# Substitutions in a minibinder against NusB

The target is the transcription antitermination protein NusB from Fodinicurvataceae.

Target sequence: MAEPAKHKDRKPRPGGGKRRAARLAAVQALYQIEIAGIDPDAVVLEFLQHRVNEEIDGHALGELDQALFAELVREVHARRGELDDMLSAVVDEAWSVERLDTLLRVLLRAGLYELAYKFEVPARAAIAEYVGIAHDFFFGKEPAMANGMLDRLARSLREEEFAE

Starting binder sequence: DIRRRFYLLLDVTMRIVGYSNDEELFERVERVKEEFEEHPSDKDIDELFEIAKDFKKRRLEREKKRRRRR

Co-folded model of the target and the binder:
């Protein structure tokens, strides 16, 4: 039973809800881009303009990290070819990146982007966030698949965080 | 929670179909919303995914025809 007192363990960072909201919104925007074939800058502008109107209507705009949202949508979309190549290296042999559900695929791209390029975010924290988003959309095997794929990639990209 | 999943997916699906103003797809979204609100089911979530797939298929066919005529 006894769990030692640890002030750093499970401590949320300030603004975690704003970043979580930004990640969820970015996954939605990336899905919209992939399905509708629209320019990512147009989607970012429309999304942020909609959030401003919600603020005027009484919804708090400051609950979403706008800089993180815009970065994720633009950079993940721009790098999608590279990100898909990396995903191909860890997808089960019976699967391909093209056979993944579109929403799952864009979710994995965003998670992988953070693992590869946002070193200020601990790998396990990023994985947990995107697996949580997978649970927001899927009942089946997709959250477990996302966890396994992102974990394998993180162990390659972030060796020091997983070293003995 | 099935309700959170449905409404998160519904939001993005409505944004998708709004770009085309495709009345058939819009009516399908409204119908699945009414069905879910009466009897929540995983099948309603599956239908939202199918609507997005149909949207993408129609968009790609439109783009293919536009390229052939140019």
């Amino acid at each position: 039973m006894a769990e030692p007192a640890k002030h750093k363990d499970r401590k949320p960072r300030p603004g975690g809800g704003k970043r979580r909201a930004a990640r969820l919104a970015a996954v939605q925007a990336l899905y919209q881009i992939e399905i509708a074939g629209i320019d990512p800058d147009a989607v970012v502008l429309e999304f942020l303009q909609h959030r401003v109107n919600e603020e005027i209507d009484g919804h708090a705009l400051g609950e979403l990290d706008q800089a993180l949202f815009a970065e994720l949508v633009r950079e993940v979309h721009a790098r999608r070819g590279e990100l898909d190549d990396m995903l191909s290296a860890v997808v089960d042999e019976a699967w391909s990146v093209e056979r993944l559900d579109t929403l799952l695929r864009v979710l994995l791209r965003a998670g992988l982007y953070e693992l590869a390029y946002k070193f200020e975010v601990p790998a396990r924290a990023a994985i947990a966030e995107y697996v949580g988003i997978a649970h927001d959309f899927f009942f089946g095997k997709e959250p477990a698949m996302a966890n396994g794929m992102l974990d394998r990639l993180a162990r390659s990209l972030r060796e020091e965080e997983f070293a003995e | 929670d099935i309700r959170r999943r449905f409404y998160l997916l519904l939001d993005v699906t409505m944004r998708i179909v709004g770009y085309s103003n495709d009345e058939e797809l819009f009516e399908r979204v409204e119908r699945v919303k009414e069905e879910f609100e009466e009897h929540p089911s995983d099948k309603d979530i599956d239908e939202l995914f199918e609507i997005a797939k149909d949207f993408k298929k129609r968009r790609l066919e439109r783009e293919k025809k536009r390229r052939r005529r140019r």

All structures, and all judgments of whether a substitution strengthens, weakens or maintains binding, are computed rather than measured.

## Arg5 to Glu, Phe49 to Tyr, Arg59 to Leu

Together, these binder substitutions are predicted to be very harmful, so the starting design remains the reference. Originally, Arg5 on helix 1 and Arg59 on helix 3 hydrogen-bond to the target backbone, while Phe49 rests against target Leu103 and Phe138. Glu5 might repel target Asp136, but the mutant cannot be placed reliably enough to tell.

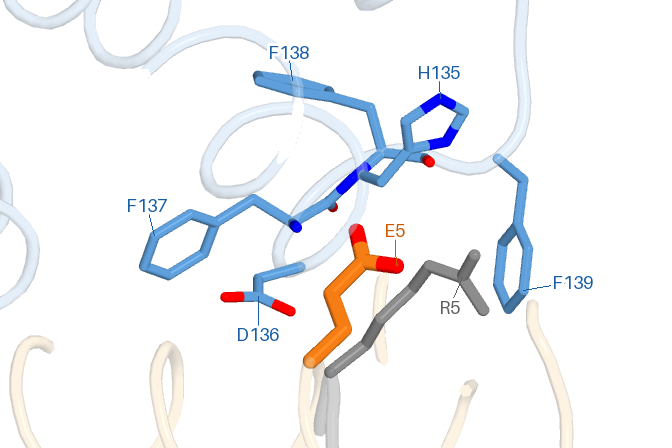
Arg5 to Glu, overlaid on the reference pose near target His135 to Phe139, with the old side chain gray, the new one orange and target residues blue. Each close-up shows one of several predicted models, with close polar atoms joined by dashes; the text counts only contacts that most of the models share.

## Leu8 to Arg, Ile16 to Phe, Asp42 to Leu

This mutant scores far below the reference. Arg8 forms salt bridges with target Asp57 and Asp136 but loses Leu8's backbone hydrogen bond to target Gln28. Phe16 loses target Gln32, while Leu42 still meets target Phe139. Placing a charge against the target's hydrophobic Leu24 and Phe137 may cost more than the bridges repay.

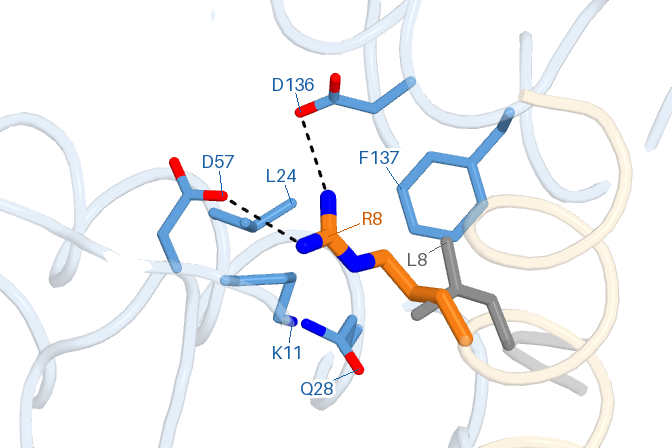
Leu8 to Arg among target Leu24, Gln28, Asp57, Asp136 and Phe137.

## Leu10 to Phe

Phenylalanine here is predicted to be helpful, and this mutant becomes the reference. Neither side chain at this helix 1 position touches the target consistently, so the contacts do not explain the gain.

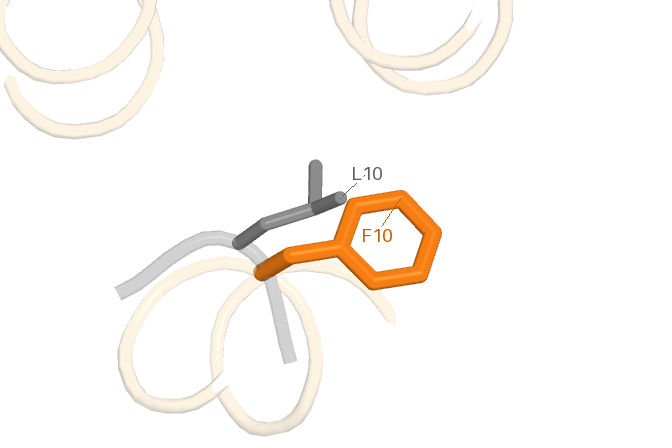
Leu10 to Phe, with no target residue near enough to show.

## Arg15 to Tyr, Ile16 to Leu, Arg59 to Lys

By the score, this combination is far inferior, and its placement is uncertain. In the reference, Arg15 pairs with target Glu54, Ile16 lies against target Tyr31, Gln32 and Ile35, and Arg59 bonds to the backbone of target Ile35. Tyrosine removes a charge, and even the two conservative substitutions alter shape or hydrogen-bonding geometry, so any could contribute.

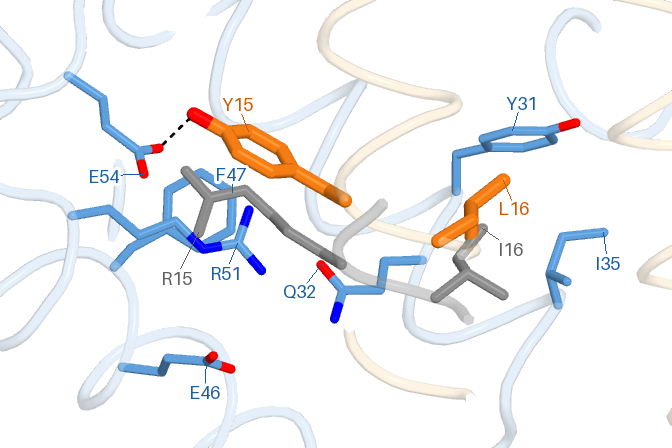
Arg15 to Tyr and Ile16 to Leu near target Tyr31, Gln32, Ile35 and Glu54.

## Lys56 to Trp

Tryptophan at this helix 3 position is predicted to be very harmful. Lys56 touches target Ile35, and a bulky indole ring may not fit there, although the mutant yields no dependable arrangement to inspect.

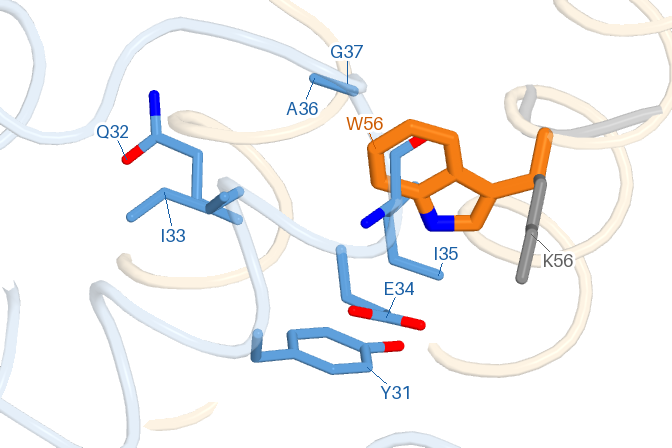
Lys56 to Trp, overlaid on the reference pose beside target Tyr31 to Gly37.

## Thr13 to Val, Asp42 to Asn, Lys56 to Glu

This mutant scores above the reference and replaces it, carrying all three substitutions forward alongside Phe10. Glu56 keeps the contact with target Ile35 while removing a positive charge near target Arg105, and binder Arg59 gains a hydrogen bond to the backbone of target Glu34. Asn42 still touches target Phe139, and position 13 has no lasting target contact. Relief of repulsion is a plausible explanation, but no substitution is tested alone.

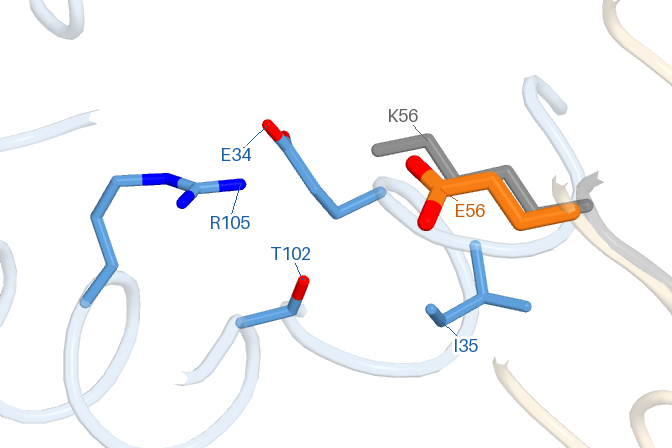
Lys56 to Glu with target Glu34, Ile35, Thr102 and Arg105.

## Arg15 to Ala, Val32 to Ala, Lys64 to Arg

These substitutions are predicted to be harmless, but they are not kept. Ala15 still touches target Gln32, giving up arginine's hydrogen bond to it and the salt bridge with target Glu54. It also removes a like charge near target Arg51, which may offset those losses. Binder positions 32 and 64 have no regular target partners.

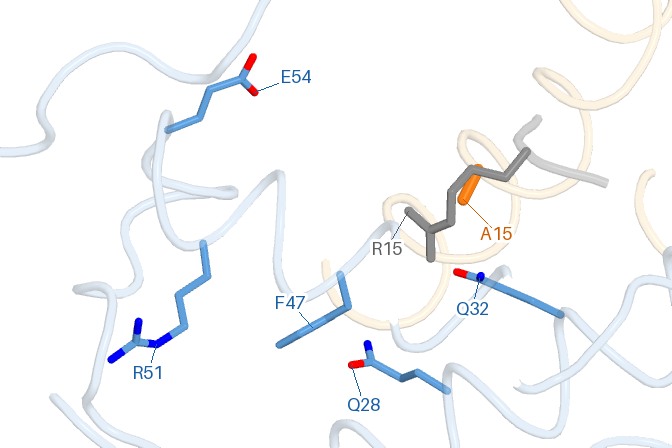
Arg15 to Ala near target Gln32, Arg51 and Glu54.

## Val12 to Ala

Alanine here is inferior by the score. Val12 reaches from helix 1 to target Gln28, Tyr31 and Gln32, whereas Ala12 reaches only Tyr31. Binder Ala52 also loses contact with that ring. Valine's two extra methyl groups probably fill space that alanine leaves empty.

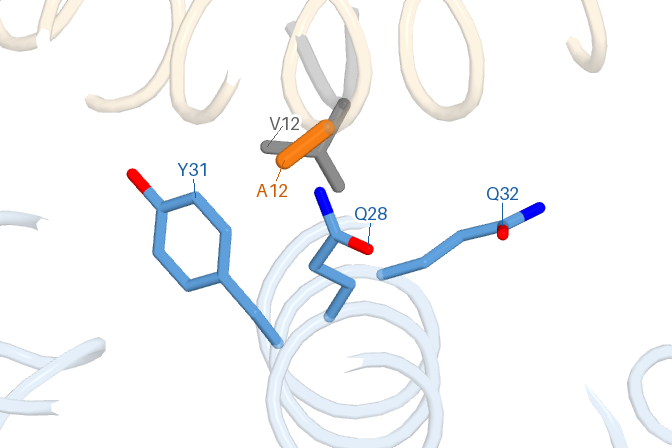
Val12 to Ala against target Gln28, Tyr31 and Gln32.

## Val12 to Leu, Asp46 to Trp, Phe49 to Asn

The three together score far below the reference. Leu12 keeps valine's partners, and position 46 only grazes target Phe139 before and after. Asn49, however, loses target Leu103 and Phe138, while binder Leu8 loses target Leu24 and its hydrogen bond to target Gln28. Removing an aromatic ring from a hydrophobic patch is a likely cause, though not an isolated one.

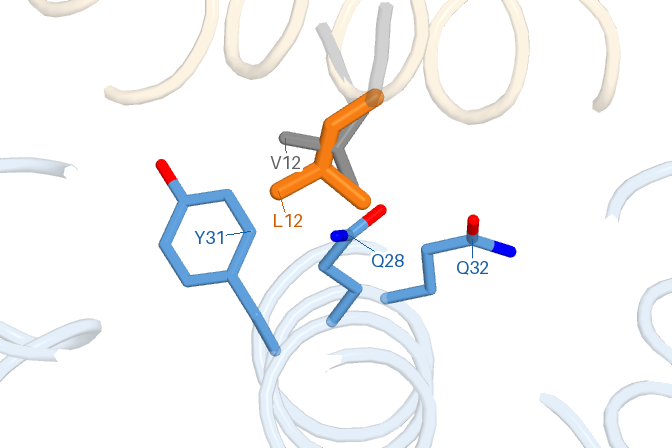
Val12 to Leu against target Gln28, Tyr31 and Gln32.

## Leu9 to Ile, Arg15 to Asp, Ala52 to Phe

This set is predicted to be very harmful, and no trustworthy complex emerges. In the reference, Leu9 touches target Phe137 and Ala52 touches target Tyr31. Phe52 could crowd that tyrosine, and Asp15 could repel arginine's former partner, target Glu54.

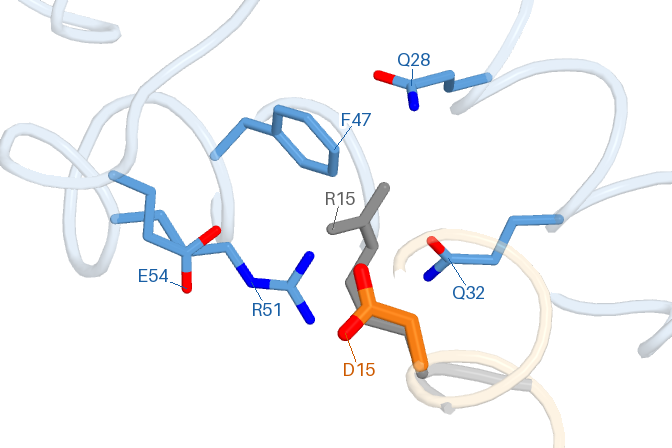
Arg15 to Asp, overlaid on the reference pose near target Gln32, Arg51 and Glu54.

## Arg5 to Ser, Leu8 to Thr, Phe55 to Leu

The mutant scores below the reference. Arg5 lies along target Asp136 to Phe139, whereas Ser5 touches Phe139 and bonds to the backbone of Asp136. Of Leu8's partners, Thr8 retains only target Phe137. Leu55 trades target Ala36 for a glancing contact with Ile35. The smaller side chains seem to cover too little surface, despite new contacts elsewhere.

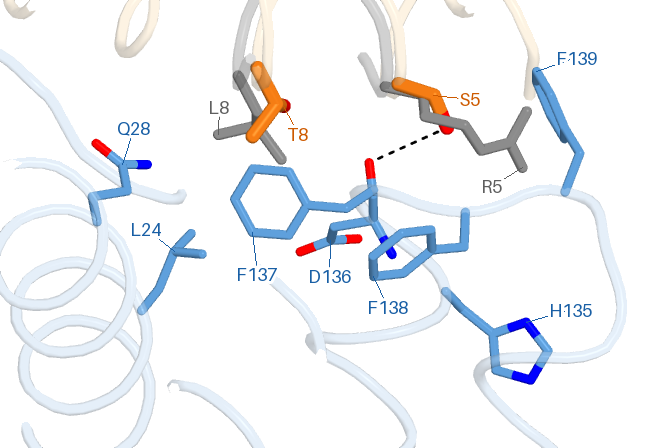
Arg5 to Ser and Leu8 to Thr near target Leu24, Gln28 and His135 to Phe139.

## Ile16 to Phe

Alone, this substitution scores about level with the reference and is not kept. Phe16 retains target Gln32 and Ile35 but loses Tyr31. This tolerance suggests that the earlier mutant containing Phe16 suffered mainly from Arg8 or Leu42, although the reference has since changed.

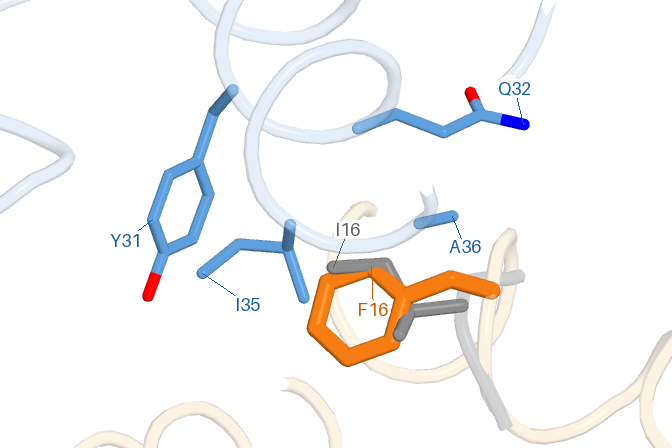
Ile16 to Phe beside target Tyr31, Gln32, Ile35 and Ala36.

## Arg62 to Lys

Lysine here is predicted to be harmless, and the reference stays unchanged. The charge is conserved and neither side chain engages the target persistently, which fits the neutral result.

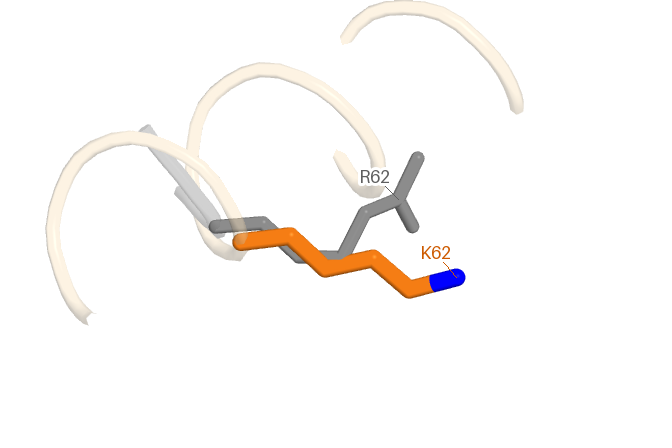
Arg62 to Lys, with no target residue within drawing range.

## Tyr19 to Trp, Phe49 to Gln, Glu56 to Arg

By the score, this mutant is inferior. Position 19 shifts from target Ile38 to Glu46. Gln49 exchanges hydrophobic contacts for a hydrogen bond to target Asp101, and Arg56 returns a positive charge to the vicinity of target Arg105. Both of these changes look costly, but their effects cannot be separated.

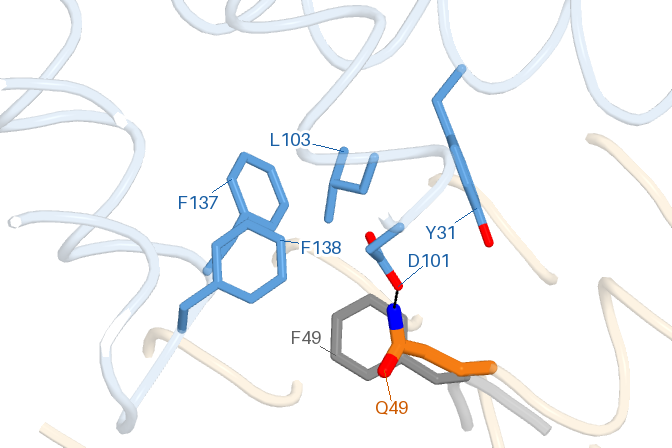
Phe49 to Gln near target Asp101, Leu103 and Phe138.

## Asn42 to Tyr, Ala52 to Glu, Glu56 to Asp

This combination scores far below the reference, with no convincing binding mode. The original residues touch target Phe139, Tyr31 and Ile35, respectively. Glu52 may force a charge into a space suited to a methyl group, though the other substitutions could also matter.

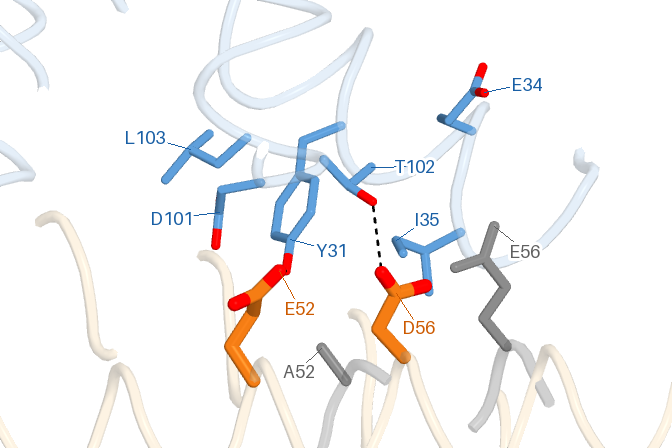
Ala52 to Glu and Glu56 to Asp near target Tyr31, Glu34, Ile35 and Asp101.

## Arg59 to Leu

On its own, leucine here is predicted to be very harmful. Arg59 hydrogen-bonds to the backbone of target Glu34 and Ile35 and lies against Ala36 and Gly37; Leu59 keeps only target Ala36. Carbonyl oxygens at the end of a helix, as here, often lack partners, and leucine's inability to supply one probably explains the loss.

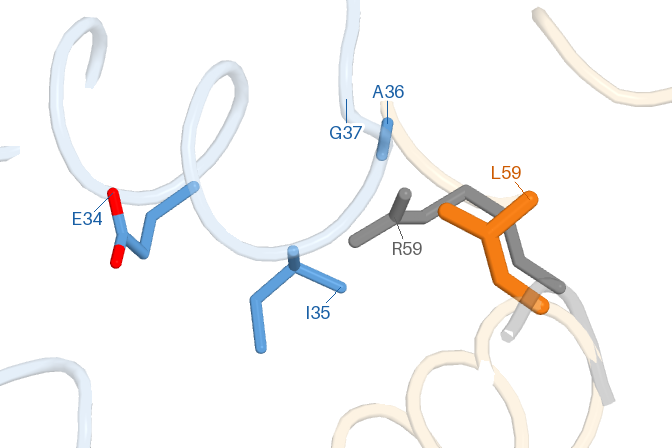
Arg59 to Leu beside target Glu34 to Gly37.

## The final design

The best design carries Leu10 to Phe, Thr13 to Val, Asp42 to Asn and Lys56 to Glu. It scores far above the start, and its interface is predicted with confidence.

Final sequence: DIRRRFYLLFDVVMRIVGYSNDEELFERVERVKEEFEEHPSNKDIDELFEIAKDFEKRRLEREKKRRRRR

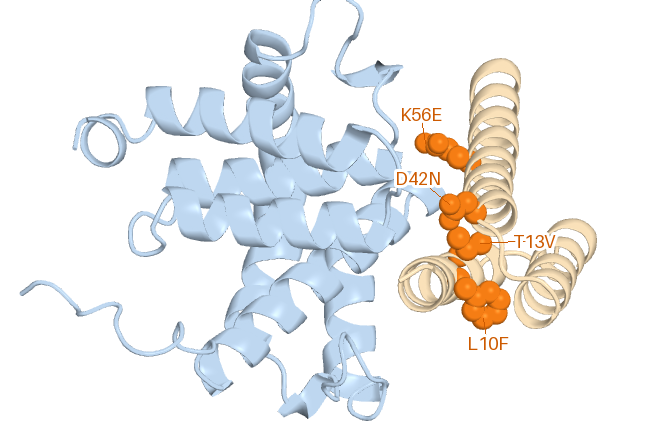
The final complex, with the target pale blue, the binder pale orange and side chains that differ from the start as orange spheres.

## What NusB wants from a binder

The predictions favor an interface built on binder helices 1 and 3. The clearest evidence supports Arg59, donating hydrogen bonds to the end of a target helix, and a hydrophobic side chain larger than alanine at position 12, facing target Gln28, Tyr31 and Gln32. Combined substitutions more tentatively support a long Arg5 along target Asp136 to Phe139, a nonpolar Leu8 against target Leu24 and Phe137, an aromatic Phe49 on target Leu103 and Phe138, and a small Ala52 beside target Tyr31.

Glu56 is favored in the company of Val13 and Asn42, and Phe10 helps without a steady target contact. Binder position 15 tolerates alanine, 16 phenylalanine and 62 lysine. The predictions argue against Leu59, Ala12 and Trp56 and, less certainly, against polar side chains at 8 and 49, bulk or charge at 52, and positive charge near target Arg105.